# Reading a nanobody interface on an AIG2-like protein

A glutamate projects from a helix of the target, a gamma-glutamylcyclotransferase AIG2-like domain-containing protein from Bacteroidota, into a cluster of mostly aromatic binder side chains. The binder is a 124-residue nanobody. All structures and binding effects described here are predicted by computation, and none is measured at the bench.

Target sequence: MVHLFSYGTLQKEQVQLETFGRLLEGEKDILTGYTMKMVEITDPEVLRKSNQKYHPILELSGDSSDEVEGMLFEVTEEEILRADEYEVDDYKRIETVFKSGKKGFIYVAK

Starting nanobody: EVQLVESGGGVVQPGGSLRLSCAASGFTISSYAMYWYRQAAGIERELIASIFPDGVTNYADSVKGRFTISRDNSENTMYLQMNSLRAEDTGLYYCVKRNRGSLDAPSVDELLHWGQGTLVTVSS

Structure prediction before any mutation:
């Protein structure tokens, strides 16, 4: 089991069922040193895959007082690989340490 | 342009069977998570079946063992085989595509692309 951080729609049970086919177990946590921004996507191939003009991105801010609140969910290693398939190729998964001291994954720009 | 066109709905007696089809265009169905939702009058839409790019399927408990989701990638078409139909299966059935790049987002808007729906009526 590994941890996957969610600041958004993955916290909704319906989205968990759509994404993983099951309800996830998790606890509240805080990602420090990052901010969340919406970025306009102009690459036609990315737009075709996502059908979204604006994508969320987590950016390292350099300021430890910046925080993103969310949930840290337990997922399997197979499930985290499926999660990688949901993202477009412009994003990569990295592991970081949350305010609780737990380790978990986030998606950032390559 | 993404299009999803459902067909195969109709009127059927309890215990009967129907096969729903969803013809997809503008994308390759095997590259996206695909779903069947249904909506009975006065009730929120219910996710009843899923098929993922790797071929894994999931079902709501209400239909498990009676319904089967499948796809034919050469025809770019998804199916829902519905057996042992019951009155409570009556509703509008939607073919739904999950967009990529949206694992986790600020809102649910734009996560899904919906078809128009096909009506299934189970009546004695």
């Amino acid at each position: 089991m590994v941890h996957l951080f969610s600041y958004g729609t993955l916290q909704k049970e319906q989205v968990q069922l759509e994404t993983f086919g099951r309800l996830l177990e998790g606890e509240k946590d805080i990602l420090t040193g990052y901010t969340m921004k919406m970025v306009e996507i102009t690459d036609p191939e990315v737009l075709r895959k996502s059908n979204q003009k604006y994508h969320p991105i987590l950016e390292l801010s350099g300021d430890s007082s910046d925080e993103v609140e969310g949930m840290l969910f337990e997922v399997t290693e197979e499930e985290i690989l499926r999660a990688d398939e949901y993202e477009v190729d412009d994003y990569k998964r990295i592991e970081t340490v949350f305010k609780s001291g737990k380790k978990g994954f986030i998606y950032v720009a390559k | 342009e993404v299009q999803l066109v459902e067909s195969g709905g109709g009127v059927v007696q309890p215990g009967g069977s129907l096969r729903l089809s969803c013809a997809a265009s503008g994308f390759t169905i095997s590259s996206y998570a695909m779903y069947w939702y249904r909506q009975a009058a006065g009730i929120e839409r219910e996710l009843i079946a899923s098929i993922f790019p790797d071929g894994v399927t999931n079902y709501a408990d209400s239909v498990k063992g009676r319904f089967t989701i499948s796809r034919d990638n050469s025809e770019n078409t998804m199916y829902l085989q519905m057996n042992s139909l019951r009155a409570e299966d009556t509703g509008l059935y939607y073919c739904v595509k999950r967009n990529r790049g949206s694992l986790d987002a600020p809102s649910v808007d734009e996560l899904l692309h919906w078809g128009q729906g096909t009506l299934v009526t189970v009546s004695s």

Numbering runs sequentially along each chain, without an antibody scheme. The glutamate is target Glu18, surrounded by binder Tyr35, Tyr37, Phe52 and Leu112. The nanobody's long third binding loop, CDR3, also reaches target Tyr86 and the stretch from Ser6 to Leu10. Each mutant is made from, and compared with, the best design so far, called the baseline.

## The Glu18 helix and the CDR3 site

Tyr35Ser/Asp104His, in the binder's CDR1 and CDR3, is predicted to disfavor binding. In the baseline, Tyr35 lies against target Glu18 and hydrogen-bonds to its backbone, while Asp104 bonds to target Ser6 and the backbone from Tyr7 to Leu10. The mutant cannot be placed reliably, and either mutation could be responsible.

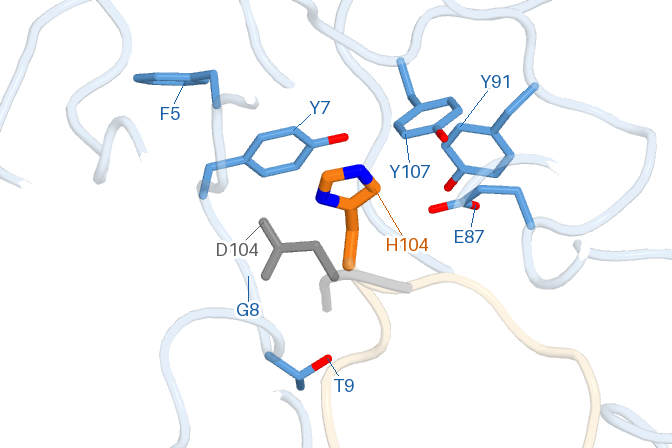
Asp104His near target Tyr7, Gly8 and Thr9, with the old side chain in gray, the new one in orange and target residues in blue. Only one of the repeated predictions is pictured each time, with dashes for its possible hydrogen bonds; the text counts only contacts that most of the models share.

With Gly101Leu introduced in CDR3, predicted affinity holds about steady. The backbone hydrogen bond to target Tyr86 survives, and the leucine reaches target Val46 and His55. Nearby CDR3 residues both gain and lose contacts, which may cancel the benefit of the added packing. The baseline keeps its glycine.

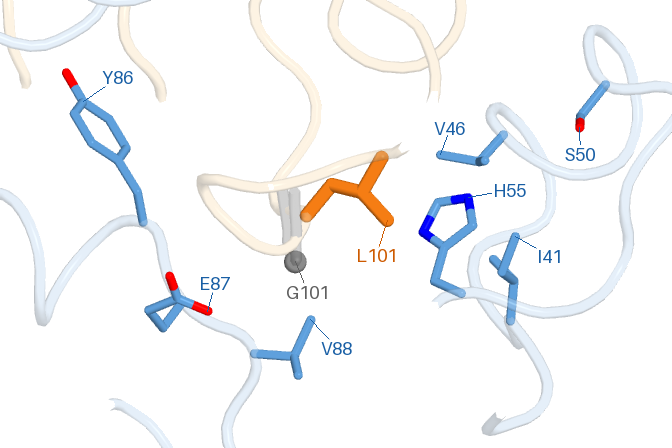
Gly101Leu with target Val46, His55 and Tyr86.

Once Leu112Ile is made in CDR3, the modelled interaction is undermined. Leu112 rests against target Glu18, and the mutant has no dependable structure to compare. Isoleucine is similarly hydrophobic but branches closer to the backbone, so shape may be the difficulty.

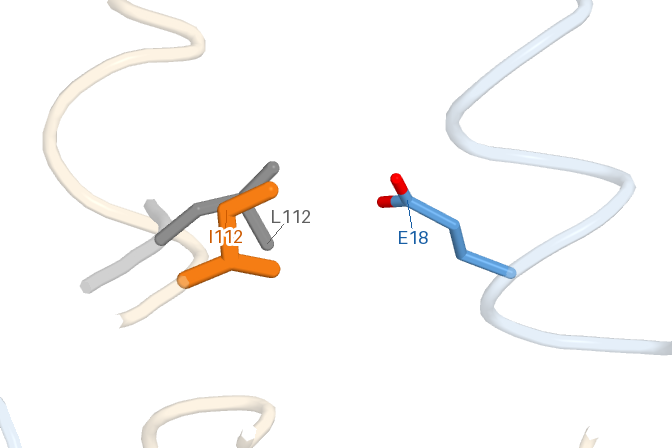
Leu112Ile beside target Glu18.

On this prediction, Arg98Leu in CDR3 would make binding much weaker. Arg98 hydrogen-bonds to target Thr19 and lies against Tyr86. The mutant's placement is uncertain, but leucine has less reach and no charge or polar tip, a likely handicap so close to the acidic target Glu18.

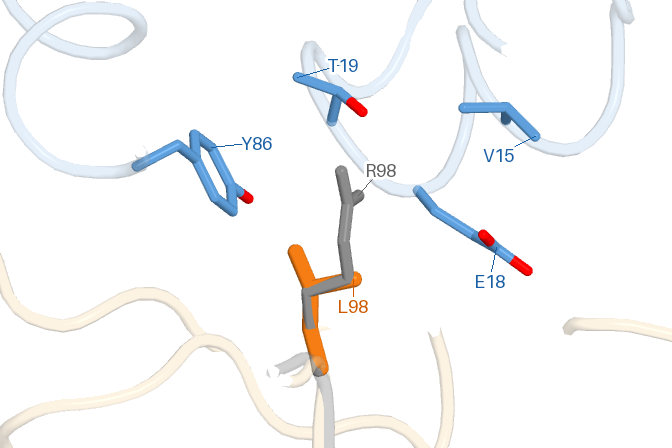
Arg98Leu, with the mutant laid onto the earlier design's pose, near target Glu18, Thr19 and Tyr86.

Here Asn58Arg in CDR2 keeps predicted binding roughly steady and is not retained. Both side chains touch target Gly21. The arginine adds no new favorable contact, and it brings a positive charge close to target Arg82 at no evident net cost.

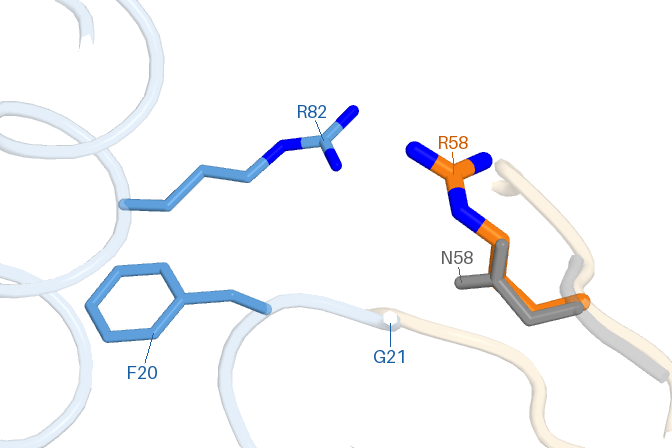
Asn58Arg with target Phe20, Gly21 and Arg82.

Tyr35Trp in CDR1 strongly disfavors binding in the prediction. No trustworthy complex emerges to show what replaces the tyrosine's contacts with target Glu18. Tryptophan is bulkier and lacks the hydroxyl, so it may crowd the helix and forfeit the hydrogen bond to its backbone.

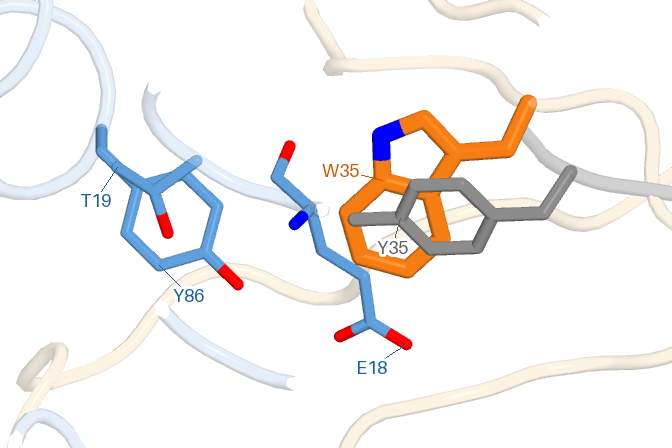
Tyr35Trp with target Glu18, Thr19 and Tyr86.

## Along the CDR3 loop

With Gly101Asp/Ser102Arg introduced, computed affinity falls. Binder Gly101 bonds backbone to backbone with target Tyr86, while Ser102 only grazes target Gln52, Tyr86 and Glu87. Larger, charged residues may disturb this stretch, but the mutant's geometry is unresolved and their effects cannot be separated.

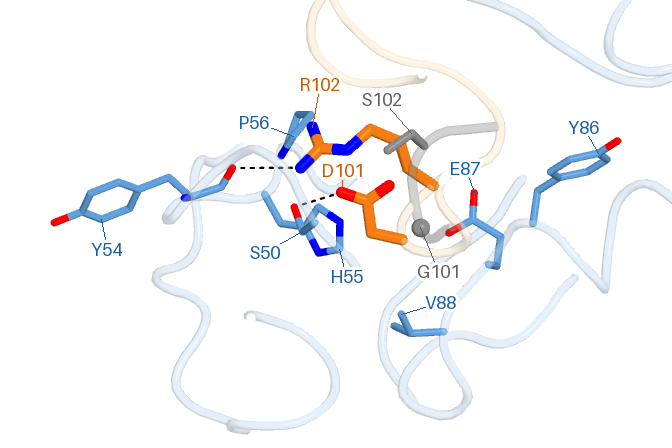
Gly101Asp/Ser102Arg near target His55, Tyr86 and Glu87.

Once Arg98Lys is made, the predicted interaction is preserved at about the baseline level. Lysine still leans on target Tyr86 but loses the hydrogen bond to Thr19, and binder Ser102 picks up target Pro56. Set beside the leucine result, this suggests that a long, positive side chain matters more than that particular bond. Arginine stays in the baseline.

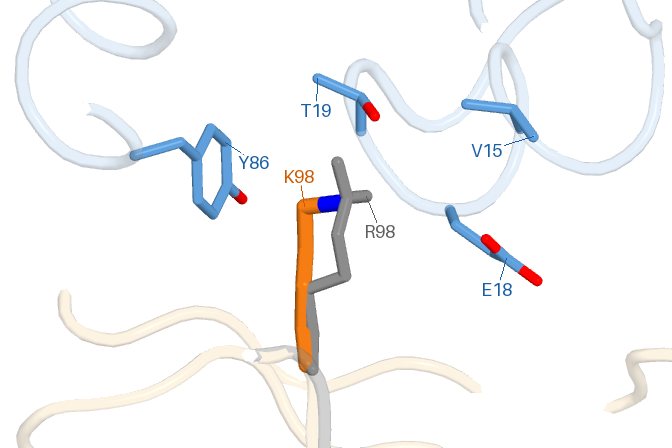
Arg98Lys with target Glu18, Thr19 and Tyr86.

Asp104Leu is expected to make binding weaker. The aspartate bonds to target Ser6 and the backbone from Tyr7 to Leu10, and consecutive backbone NH groups are a classic home for a carboxylate. The mutant gives no reliable pose, but a leucine side chain cannot accept hydrogen bonds, which probably explains the loss.

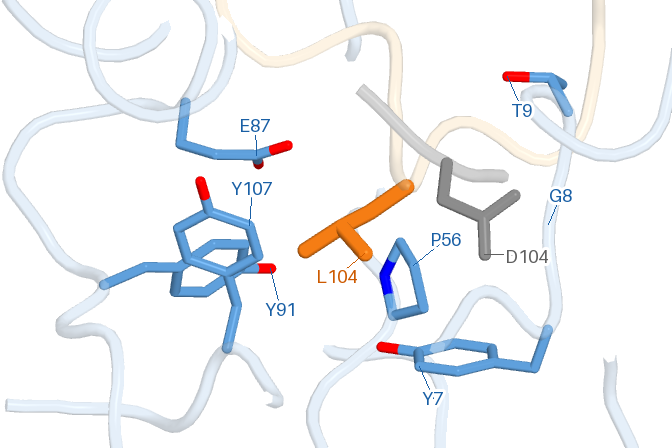
Asp104Leu near target Tyr7, Gly8 and Thr9.

Here Arg100Gln/Leu103Arg sharply lowers predicted binding. Binder Arg100 meets target Lys49 through a backbone bond, which glutamine could in principle keep. Leu103 nestles among target Ala83, Tyr86, Glu87 and Tyr107. Putting a charge in its place may be costly, though neither mutation is tested alone and the new contacts are unknown.

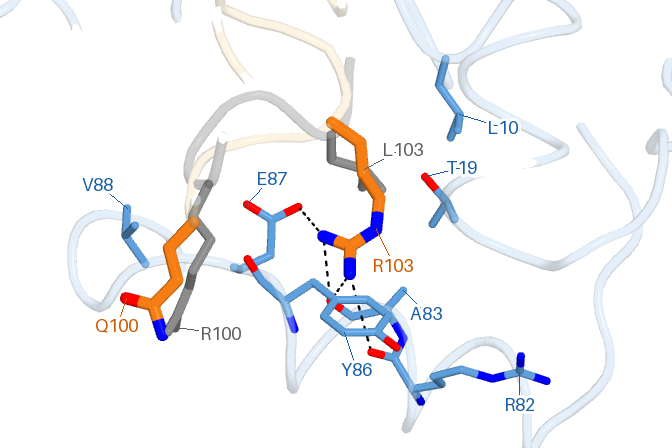
Arg100Gln/Leu103Arg near target Ala83, Tyr86 and Glu87.

Ser107Tyr has a roughly neutral influence on modelled binding. The serine only brushes target Thr9, whereas the tyrosine settles against target Gln52. Binder Ser102 and Leu103 gain contacts as Arg98, Ala105 and Val108 lose some, apparently an even trade. The starting design remains the baseline.

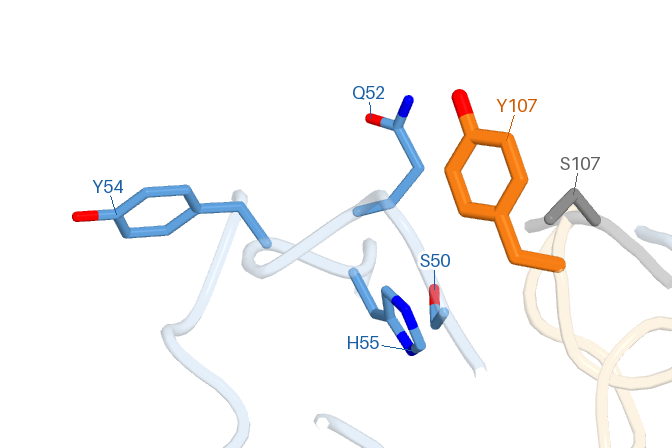
Ser107Tyr, with the old binder laid onto the new pose, near target Ser50, Gln52 and His55.

## CDR2 and CDR3 across the helical face

With Ala33Tyr/Phe52Asn introduced in CDR1 and CDR2, predicted affinity falls steeply. Ala33 scarcely reaches target Tyr86, and Phe52 covers target Glu18, Thr19 and Arg82. Without a credible mutant structure, crowding by the tyrosine and a gap left by the short asparagine are both possible causes.

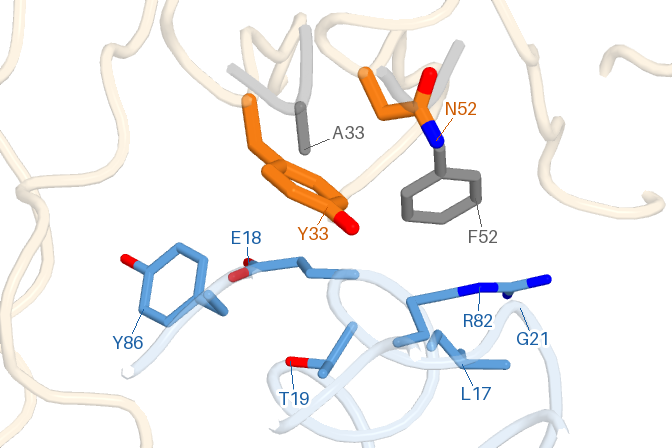
Ala33Tyr/Phe52Asn with target Glu18, Thr19, Arg82 and Tyr86.

Once Asn58Tyr/Leu112His is made, the predicted interaction is strengthened, and this mutant becomes the baseline. Where Asn58 touches only target Gly21, the tyrosine also lies against Phe20 and hydrogen-bonds to its backbone and to target Arg82. His112 keeps the leucine's packing against target Glu18 and adds a hydrogen bond, while binder Arg98 gains a salt bridge to the same glutamate. Both new rings combine packing with polar bonding, which plausibly suits this charged surface, but neither can be credited alone.

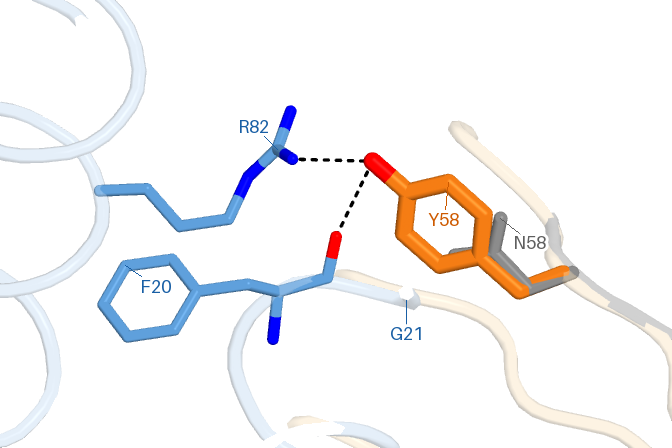
Asn58Tyr with target Phe20, Gly21 and Arg82.

On this prediction, Ala105Ser in CDR3 would leave binding much the same, so alanine stays. Either residue bonds to target Thr9 through its backbone, which may be why a hydroxyl adds little. Elsewhere, binder Pro106 gains contact with target Met38, and binder Arg98 loses its bond to target Thr19.

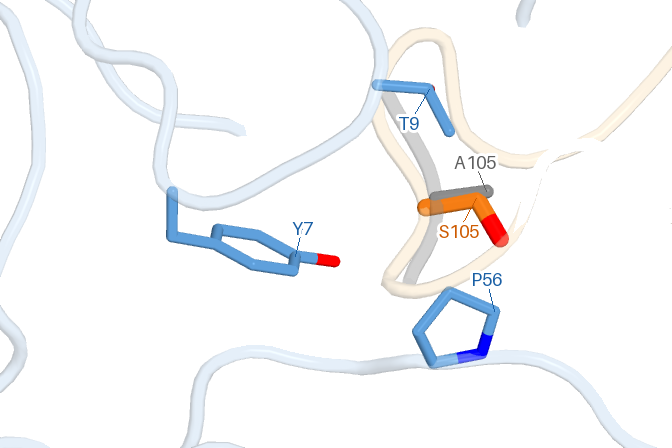
Ala105Ser with target Tyr7, Thr9 and Pro56.

Here Val56Thr in CDR2 raises computed binding and joins the baseline. Threonine is a polar counterpart of valine, and both make only glancing contact with target Arg82. Hydrogen bonds from binder Tyr37 to target Gln14 and from binder Tyr58 to the target Phe20 backbone actually disappear. The contacts do not explain the gain.

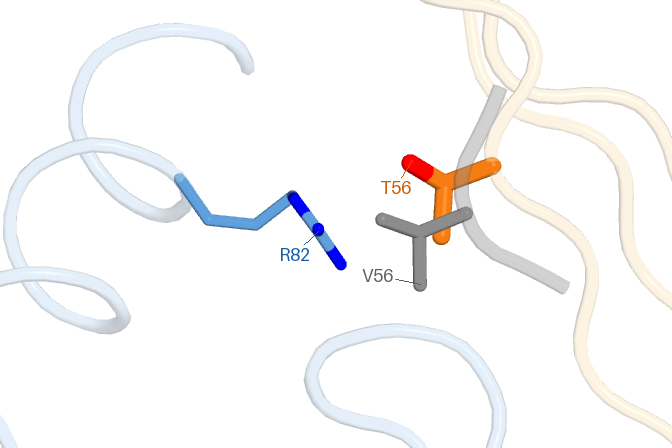
Val56Thr beside target Arg82.

Tyr58Asn/His112Leu, which restores two starting residues while keeping Thr56, is predicted to disfavor binding heavily. Packing against target Gly21 and Glu18 remains. However, position 58 loses target Phe20 and Arg82, position 112 loses its hydrogen bond to Glu18, and the salt bridge from binder Arg98 goes too. This supports the value of tyrosine and histidine as a pair, and both stay.

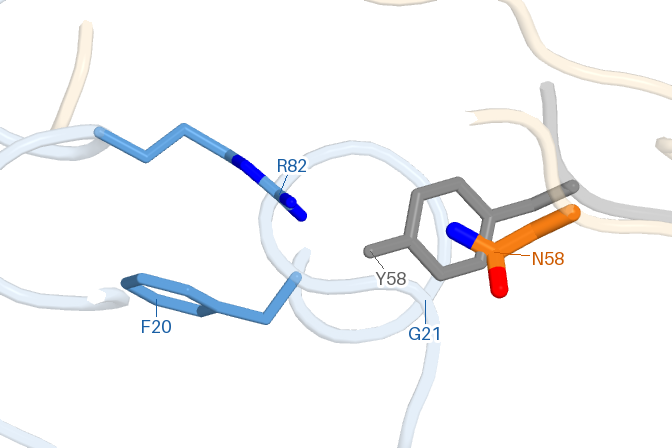
Tyr58Asn with target Phe20, Gly21 and Arg82.

With Phe52Asp/Ser102Asn introduced, modelled affinity falls. In the current baseline, Phe52 rests on target Thr19, Arg82 and Tyr86. Aspartate trades that packing for a salt bridge to Arg82 and a hydrogen bond to Tyr86. Meanwhile, Asn102 loses the serine's backbone bond to target Tyr86, and binder Tyr58 and Arg98 lose their bonds to target Arg82 and Thr19, respectively. The losses seem to outweigh the new salt bridge, though either mutation could cause them.

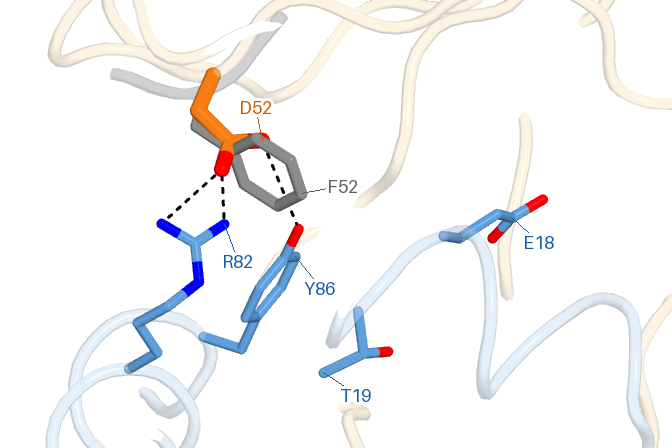
Phe52Asp with target Thr19, Arg82 and Tyr86.

Phe52Gln is predicted to make binding stronger and is carried forward. Glutamine keeps the ring's contact with target Arg82 and hydrogen-bonds to both Tyr86 and the Glu18 backbone. Binder Tyr58 gains packing against target Leu17 while losing its bond to Arg82. Glutamine is a carbon longer than asparagine or aspartate, which may let it span the two target helices, although those shorter residues appear only in double mutants.

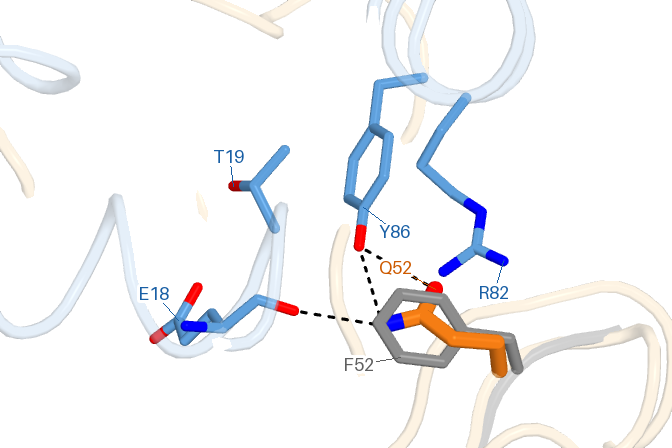
Phe52Gln with target Glu18, Arg82 and Tyr86.

## The interface as a whole

The best design overall carries Phe52Gln/Val56Thr/Asn58Tyr/Leu112His. It is predicted to bind far better than the starting nanobody, with moderate confidence in the modelled interface.

Final nanobody: EVQLVESGGGVVQPGGSLRLSCAASGFTISSYAMYWYRQAAGIERELIASIQPDGTTYYADSVKGRFTISRDNSENTMYLQMNSLRAEDTGLYYCVKRNRGSLDAPSVDELHHWGQGTLVTVSS

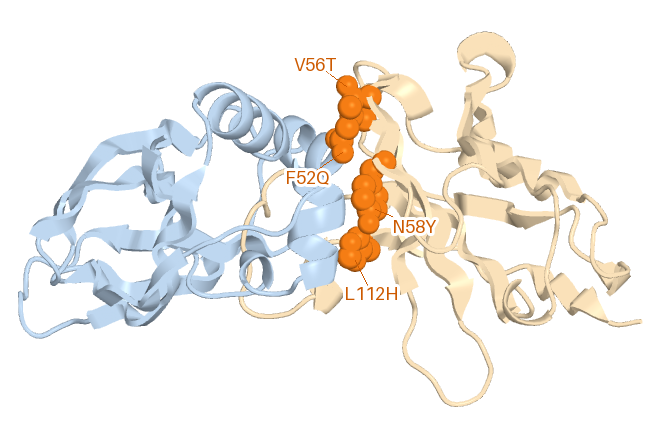
The final complex, with the target in pale blue, the binder in pale orange and the side chains that differ from the start as orange spheres.

The predictions favor a binder that surrounds target Glu18 with side chains able both to pack and to hydrogen-bond: Tyr35, Tyr37 and His112, backed by a long, positive residue at 98. In CDR2 they favor a glutamine at 52 linking the two helices, a tyrosine at 58 over target Leu17 and Gly21 (supported only together with His112), and, for unclear reasons, a threonine at 56. In CDR3 they favor keeping Asp104 against the target backbone from Tyr7 to Leu10 and, less certainly, the hydrophobic Leu103 beside target Tyr86.

Binder positions 101, 105 and 107 tolerate the single mutations tried, with no predicted gain. The changes to avoid are a bulkier ring at 35, isoleucine at 112, and leucine in place of the charge at 98 or 104. Short polar residues at 52 and new charges from 101 to 103 also call for caution, though the evidence against them comes only from paired mutations.